A phenylalanine on a loop of the target, a DUF5397 family protein from Acidithiobacillus, sat at the center of this site, surrounded by side chains from a 124-residue nanobody.

Target sequence: MPPLLENVLYNHEIRRVPMQPHIAGFPHPELIGTFRQFGPFGIPYQILKEGHDTVKGWTVEIEVPQTGERLEYPLKDALDDPEAR

Starting nanobody: EVQLVESGGGLVRAGGSLRLSCAASLRLDEDSLNISGWFRQDPGKEREFVAAIIGSSGTTSYPDSVKGRFTISKDNARNAVYLQMNNLKPEDTAVYYCAVLQIWSELFIIYIYWGQGTQVTVSS

Computed backbone of the complex, before any changes:
């Protein structure tokens, strides 16, 4: 559940997600199905599918295999995250 | 802003034990995915992952180099994360850092917080 539904200015950079952005094509379809890990933390996640194209960039939907949790995750951070096995 | 403060480092003989503590200045929000971890760094080398724990499930992860000897745990009441280090070896000598990754998926925000480090020295 989103905390307090604050789709406005948060912490630093995230603003309200635009209503239904037109998807101009997910820029990294090769990532779908691959595994990465959360930064240096050694916890793997799988990129399940493209998410949304926001004003701050694309997102992906990921799953944490160890917990079954699914969440939307910034593509820019997924690209910076190390590959996992 | 979250600040992390490590403690419990020191000098110990090989085969000994130490328990590191990491206190967070603010309680981490339960509506975010939180991963707490310990890392270590020798002079001139890259920072090495040592242990992680997922806040929601308590699931842990360790590299083979410490598996079976080190245990990460957390105490939500004290807002603290611990690293129990047993059967210490000289090669475990390093500065140990606490870190927390906080993911706010609905906000598309990821934060990583780092402590300032605590020295662990294991003498033969």
């Amino acid at each position: 559940m989103p905390p307090l539904l604050e789709n406005v200015l948060y912490n630093h950079e995230i603003r309200r997600v635009p209503m239904q952005p037109h998807i101009a094509g997910f820029p990294h379809p090769e990532l779908i199905g691959t595994f990465r890990q959360f930064g240096p933390f050694g916890i793997p996640y799988q990129i399940l599918k493209e998410g949304h194209d926001t004003v701050k960039g694309w997102t992906v939907e990921i799953e944490v295999p160890q917990t079954g949790e699914r969440l939307e995750y910034p593509l820019k951070d997924a690209l910076d995250d190390p590959e996992a096995r | 802003e979250v600040q992390l403060v490590e403690s419990g480092g020191g000098l110990v003989r090989a085969g000994g034990s130490l328990r590191l503590s990491c206190a967070a200045s603010l309680r981490l929000d339960e509506d975010s995915l939180n991963i707490s971890g310990w890392f270590r760094q020798d002079p001139g080398k890259e920072r090495e992952f040592v242990a992680a724990i997922i806040g929601s499930s308590g699931t842990t992860s360790y590299p083979d180099s410490v598996k079976g000897r080190f245990t990460i745990s957390k105490d939500n009441a004290r807002n603290a994360v611990y690293l129990q280090m047993n059967n210490l070896k000289p090669e475990d000598t390093a500065v140990y850092y606490c870190a927390v990754l906080q993911i706010w998926s609905e906000l598309f925000i990821i934060y990583i917080y780092w402590g300032q480090g605590t020295q662990v020295t294991v003498s033969s």

With each chain numbered sequentially, that residue was target F41. It lay in a hydrophobic patch with F38, P40 and I43, beside a strand bearing E69, L71 and Y73. Every complex described here was modeled, and every binding outcome is a prediction, not a measurement.

## Trial 1: positions 52 and 99

A52→G in CDR2 was paired with A99→Q in CDR3. Both alanines had rested against target F41, and A52 also touched target I43. The pair was predicted to impair binding severely, and no reliable pose emerged. Losing a methyl group or crowding a polar amide against the ring could each have been responsible.

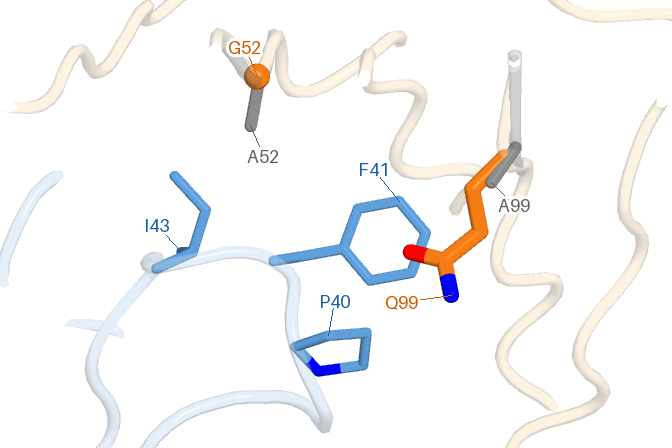
A52→G and A99→Q laid onto the earlier pose near target P40, F41 and I43, with old side chains gray, new ones orange and target residues blue. Each close-up shows one of several predicted models, with close polar atoms joined by dashes; the text counts only contacts that most of the models share.

## Trial 2: positions 101 and 105

L101→V and S105→N both changed CDR3, where the leucine had contacted target F38 and F41, and the serine target L71. Predicted affinity decreased sharply. The complex could not be modeled with confidence, but valine may have been too short to reach the aromatic rings.

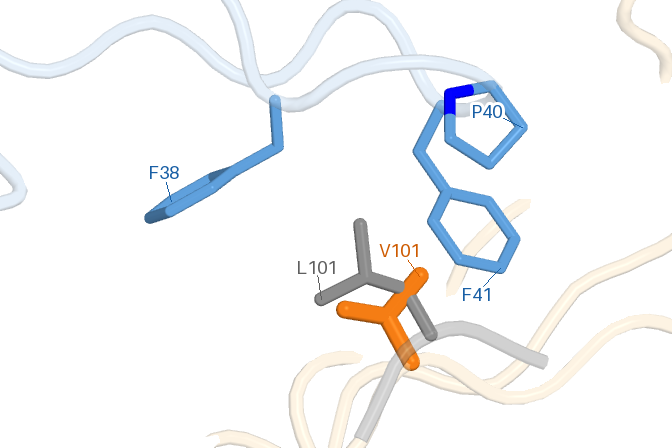
L101→V beside target F38, P40 and F41.

## Trial 3: positions 101 and 110

L101→V was next combined with I110→V, shortening the residue against target F38 and F41 and the one against target Y73, P74 and D77. This variant underperformed in silico, again without a dependable pose. Suspicion fell on the shared V101, although it was never tested alone.

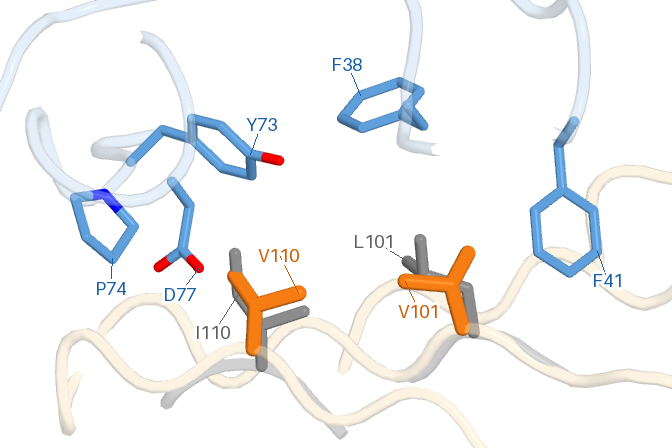
L101→V and I110→V with target F38, F41, Y73, P74 and D77.

## Trial 4: positions 33 and 101

L33→F in CDR1 and L101→Y replaced leucines that had met target F38 and L71, and F38 and F41, respectively. The mutations were predicted to strengthen binding and became part of the running best. F33 kept the old contacts and reached target V64 and E69, while Y101 kept its own and hydrogen-bonded to target Y73. The larger rings probably covered the patch more fully, though their contributions could not be separated.

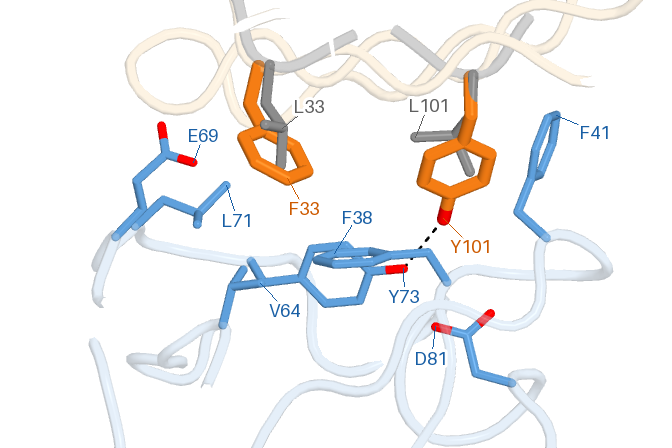
L33→F and Y101 from L101→Y among target F38, F41, V64, E69, L71 and Y73.

## Trial 5: position 108

F108→A removed a CDR3 ring that had lain against target T54, T59 and E72. Predicted affinity increased, and the mutation was kept. Alanine touched target P74, and binder S105 replaced I103 against target L71. The bulky ring may have been a poor match for those polar neighbors, or may have kept the loop from settling.

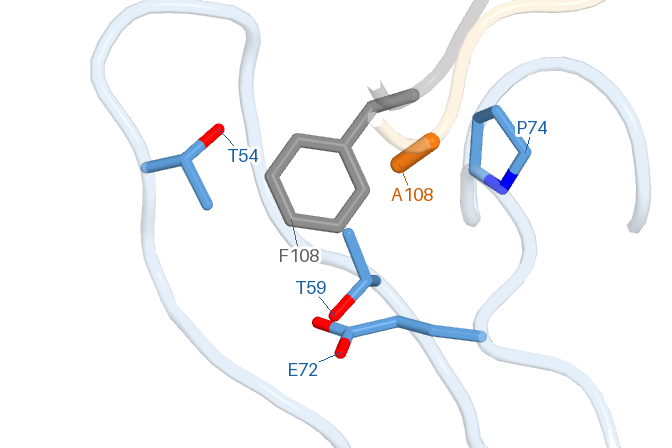
F108→A near target T54, T59, E72 and P74.

## Trial 6: position 33

F33→I exchanged the ring contacting target F38, V64, E69 and L71 for a branched chain. It was predicted to weaken binding greatly. Isoleucine only grazed target E69 and L71 and lost F38 and V64, and new contacts elsewhere did not compensate. This single mutation suggested that reach and shape mattered here beyond hydrophobicity.

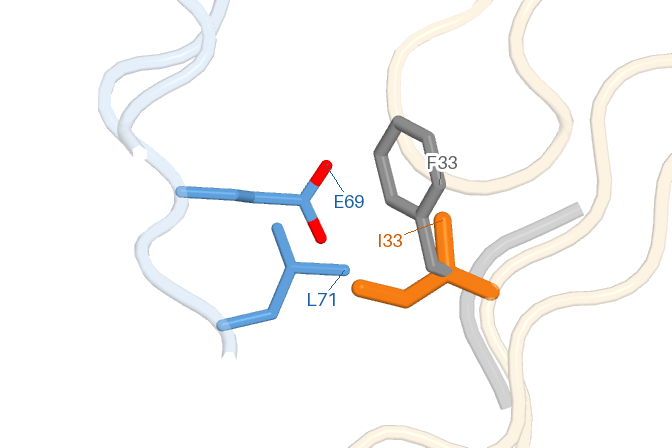
F33→I near target E69 and L71, with the old binder laid onto the new pose.

## Trial 7: position 100

V100→S altered a CDR3 residue that had only brushed target F41. The variant underperformed the running best in silico. Serine touched the ring just as lightly, so the contacts did not explain the loss. Valine may have helped to support the nanobody's own loop.

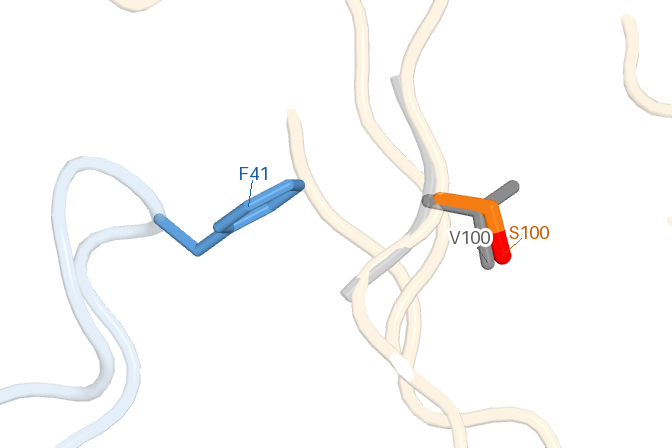
V100→S beside target F41.

## Trial 8: positions 36 and 101

S36→V changed a CDR1 residue at the fringe of target F41, while Y101→R replaced the ring that met target F38, F41 and Y73. Predicted affinity decreased steeply, and no credible pose was found. Arginine was the likelier cause, since it would put a charge into a hydrophobic patch.

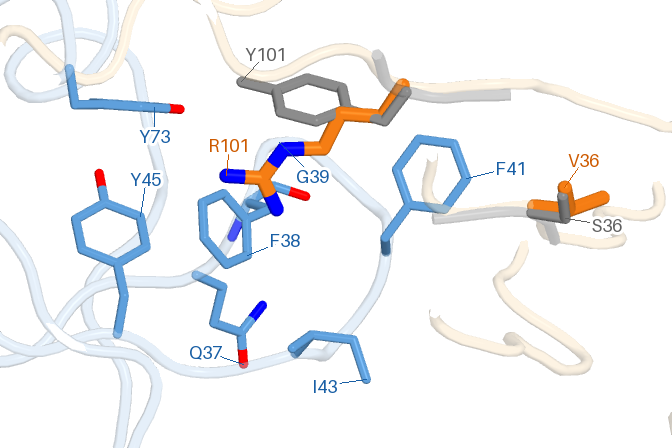
S36→V and Y101→R laid onto the earlier pose near target F38, F41 and Y73.

## Trial 9: positions 56 and 110

S56→K replaced a CDR2 hydrogen-bond partner of target E69, and I110→L changed the residue against target Y73, P74 and D77. Together they were predicted to impair binding. Lysine hardly reached E69 despite its opposite charge, leucine lost P74, and framework contacts with target G42 disappeared. The short serine probably suited the spacing better.

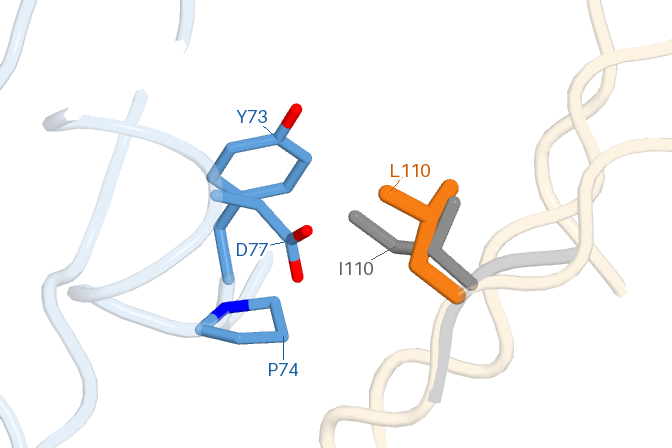
I110→L with target Y73, P74 and D77.

## Trial 10: positions 61 and 110

I110→L, at the contact with target Y73, P74 and D77, was now paired with S61→N, where serine had bonded to the backbone of target G42. Predicted affinity was essentially unchanged, and neither was kept. N61 bonded to the target backbone at F41 and G42, but leucine again lost P74, and binder Y101 lost its hydrogen bond. Gains and losses may have canceled, and the comparison pointed toward K56 as the previous trial's liability.

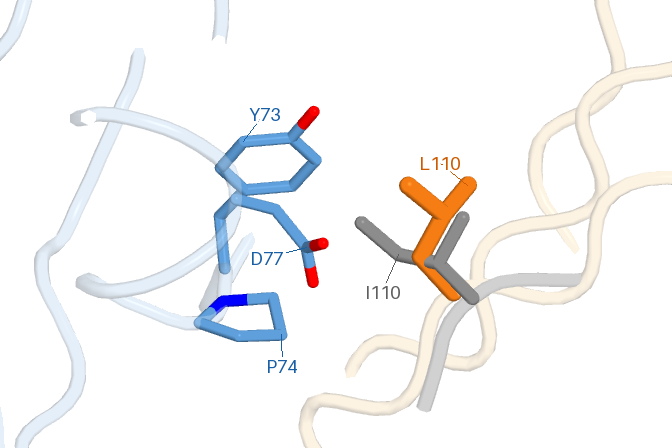
I110→L in this variant, next to target Y73, P74 and D77.

## Trial 11: positions 36 and 105

S36→V, at the edge of target F41, came with S105→T, where serine had touched target L71 and bonded to the backbone of E72. The variant performed on a par with the running best in silico and was set aside. V36 stayed peripheral, and T105 kept only faint contact with the strand. The apparent tolerance of V36 supported blaming arginine in trial 8.

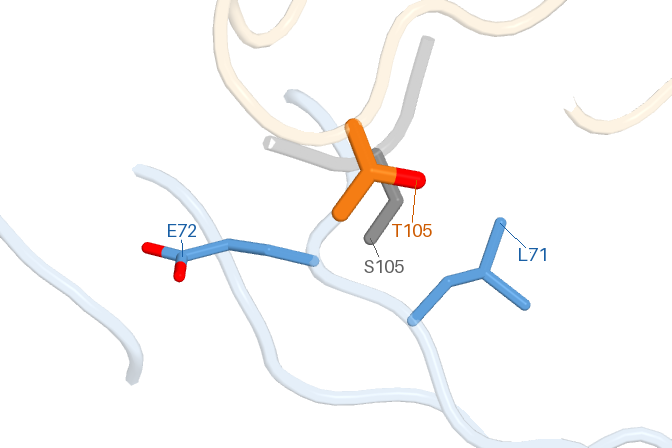
S105→T beside target L71 and E72.

## Trial 12: positions 103 and 110

I103→V and I110→V trimmed CDR3 isoleucines that had contacted target F38 and Y73, and Y73, P74 and D77, respectively. The pair was predicted to improve binding and was carried forward. V103 traded F38 for L71, V110 kept its partners, and binder I109 reached target K56, although contacts with target G42 were lost. Smaller side chains may have let the loop fit more snugly along the strand.

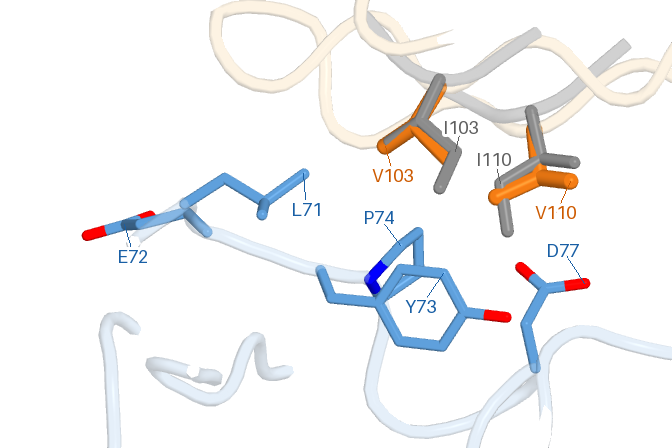
I103→V and I110→V along target L71, E72, Y73, P74 and D77, with the old binder laid onto the new pose.

## Trial 13: positions 33 and 99

F33→L restored the starting residue in place of the ring against target F38, V64, E69 and L71, and A99→F enlarged a contact with target F41. Predicted affinity decreased by a wide margin. L33 lost V64 and E69. F99 still touched F41, but binder I35 no longer did, hinting at crowding. Either mutation could have done the damage.

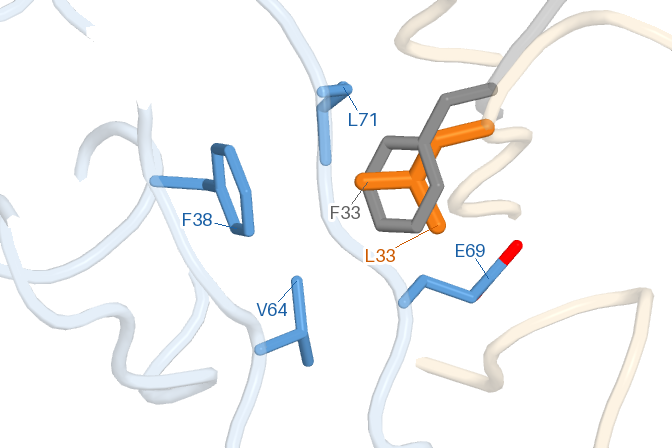
F33→L with target F38, V64, E69 and L71.

## Trial 14: position 105

S105→R replaced a serine that lay against target E72 and bonded to its backbone. It was predicted to leave binding about the same and was not adopted. Arginine gave up those contacts for a salt bridge with target E69, apparently an even exchange.

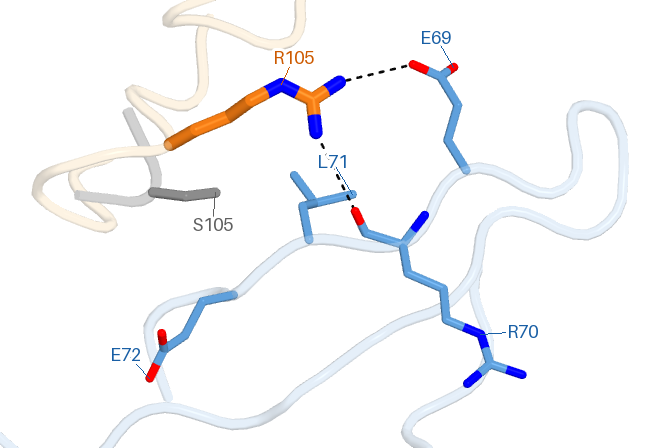
S105→R near target E69, R70, L71 and E72.

## Trial 15: positions 35 and 107

I35→L reshaped a CDR1 contact with target F38, F41 and I43, and L107→E put an acid where leucine had skimmed target K56. The variant outperformed in silico and became the running best. L35 kept the same partners, while CDR2 shifted, adding a backbone hydrogen bond from binder S56 to target E69 and contact between binder S57 and target T67. E107 scarcely touched the lysine, so better seating or a loose charge attraction were both possible explanations.

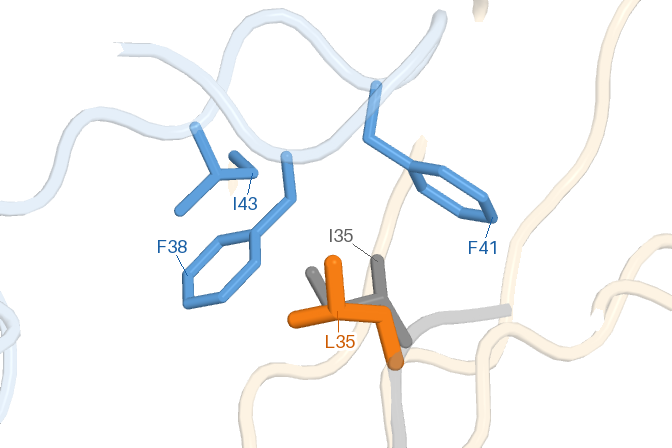
I35→L against target F38, F41 and I43.

## Trial 16: positions 35 and 59

L35→I reversed the mutation against target F38, F41 and I43, while T59→S removed a methyl group from a CDR2 residue touching target T67. This was predicted to weaken binding drastically, and the pose became uncertain. Isoleucine had been compatible with earlier designs, so the loss of binder T59, or the combination, may have mattered more than the reversal.

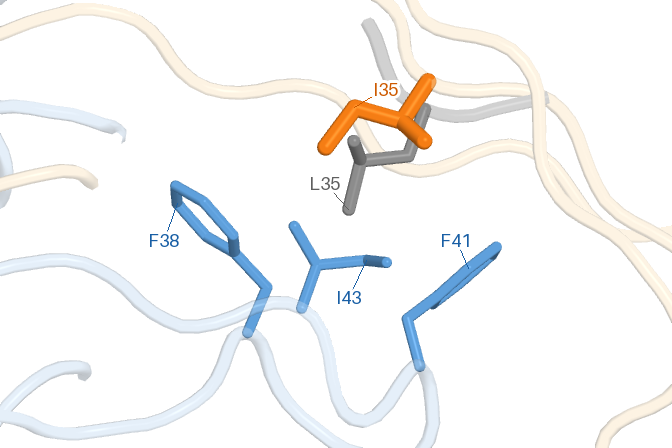
L35→I laid onto the earlier pose near target F38, F41 and I43.

## Trial 17: positions 57 and 108

S57→N enlarged a residue against target T67, and A108→T enlarged one lying loosely near target T54, K56, T59 and P74. The variant underperformed badly in silico and gave no trustworthy pose. The cause remained unclear, since even phenylalanine had once fitted at position 108.

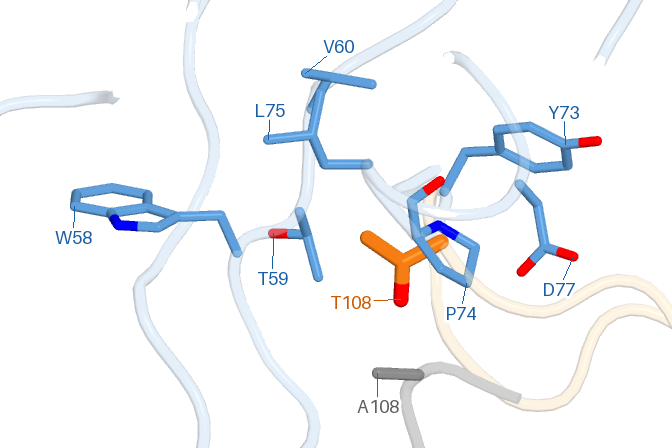
A108→T laid onto the earlier pose near target T59, Y73 and P74.

## The resulting design

The best design came from trial 15 and carried L33→F, I35→L, L101→Y, I103→V, L107→E, F108→A and I110→V. Its predicted affinity was far above that of the start, and its interface was modeled with confidence.

Final nanobody: EVQLVESGGGLVRAGGSLRLSCAASLRLDEDSFNLSGWFRQDPGKEREFVAAIIGSSGTTSYPDSVKGRFTISKDNARNAVYLQMNNLKPEDTAVYYCAVYQVWSEEAIVYIYWGQGTQVTVSS

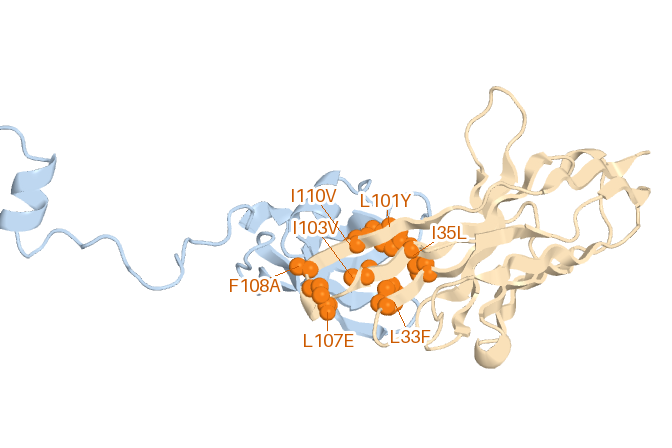
The final complex, with the target pale blue, the binder pale orange and side chains that differ from the start as orange spheres.

The predictions favored close hydrophobic coverage of target F38, F41 and I43, with phenylalanine at binder position 33, tyrosine at 101 and leucine at 35. Alanines at 52 and 99 completed the enclosure of F41, and framework F39 and W114 covered target P40. Along target L71 to P74, compact residues were preferred: valines at 103 and 110 and alanine at 108. Small polar residues at 56, 57 and 59 suited target T67 and E69, while position 105 accepted several side chains.

The clearest things to avoid were isoleucine at 33 and serine at 100, each tested alone. Paired mutations also argued against valine or arginine at 101, bulk at 99 and lysine at 56. Placing a positive charge near target E69 brought no predicted gain.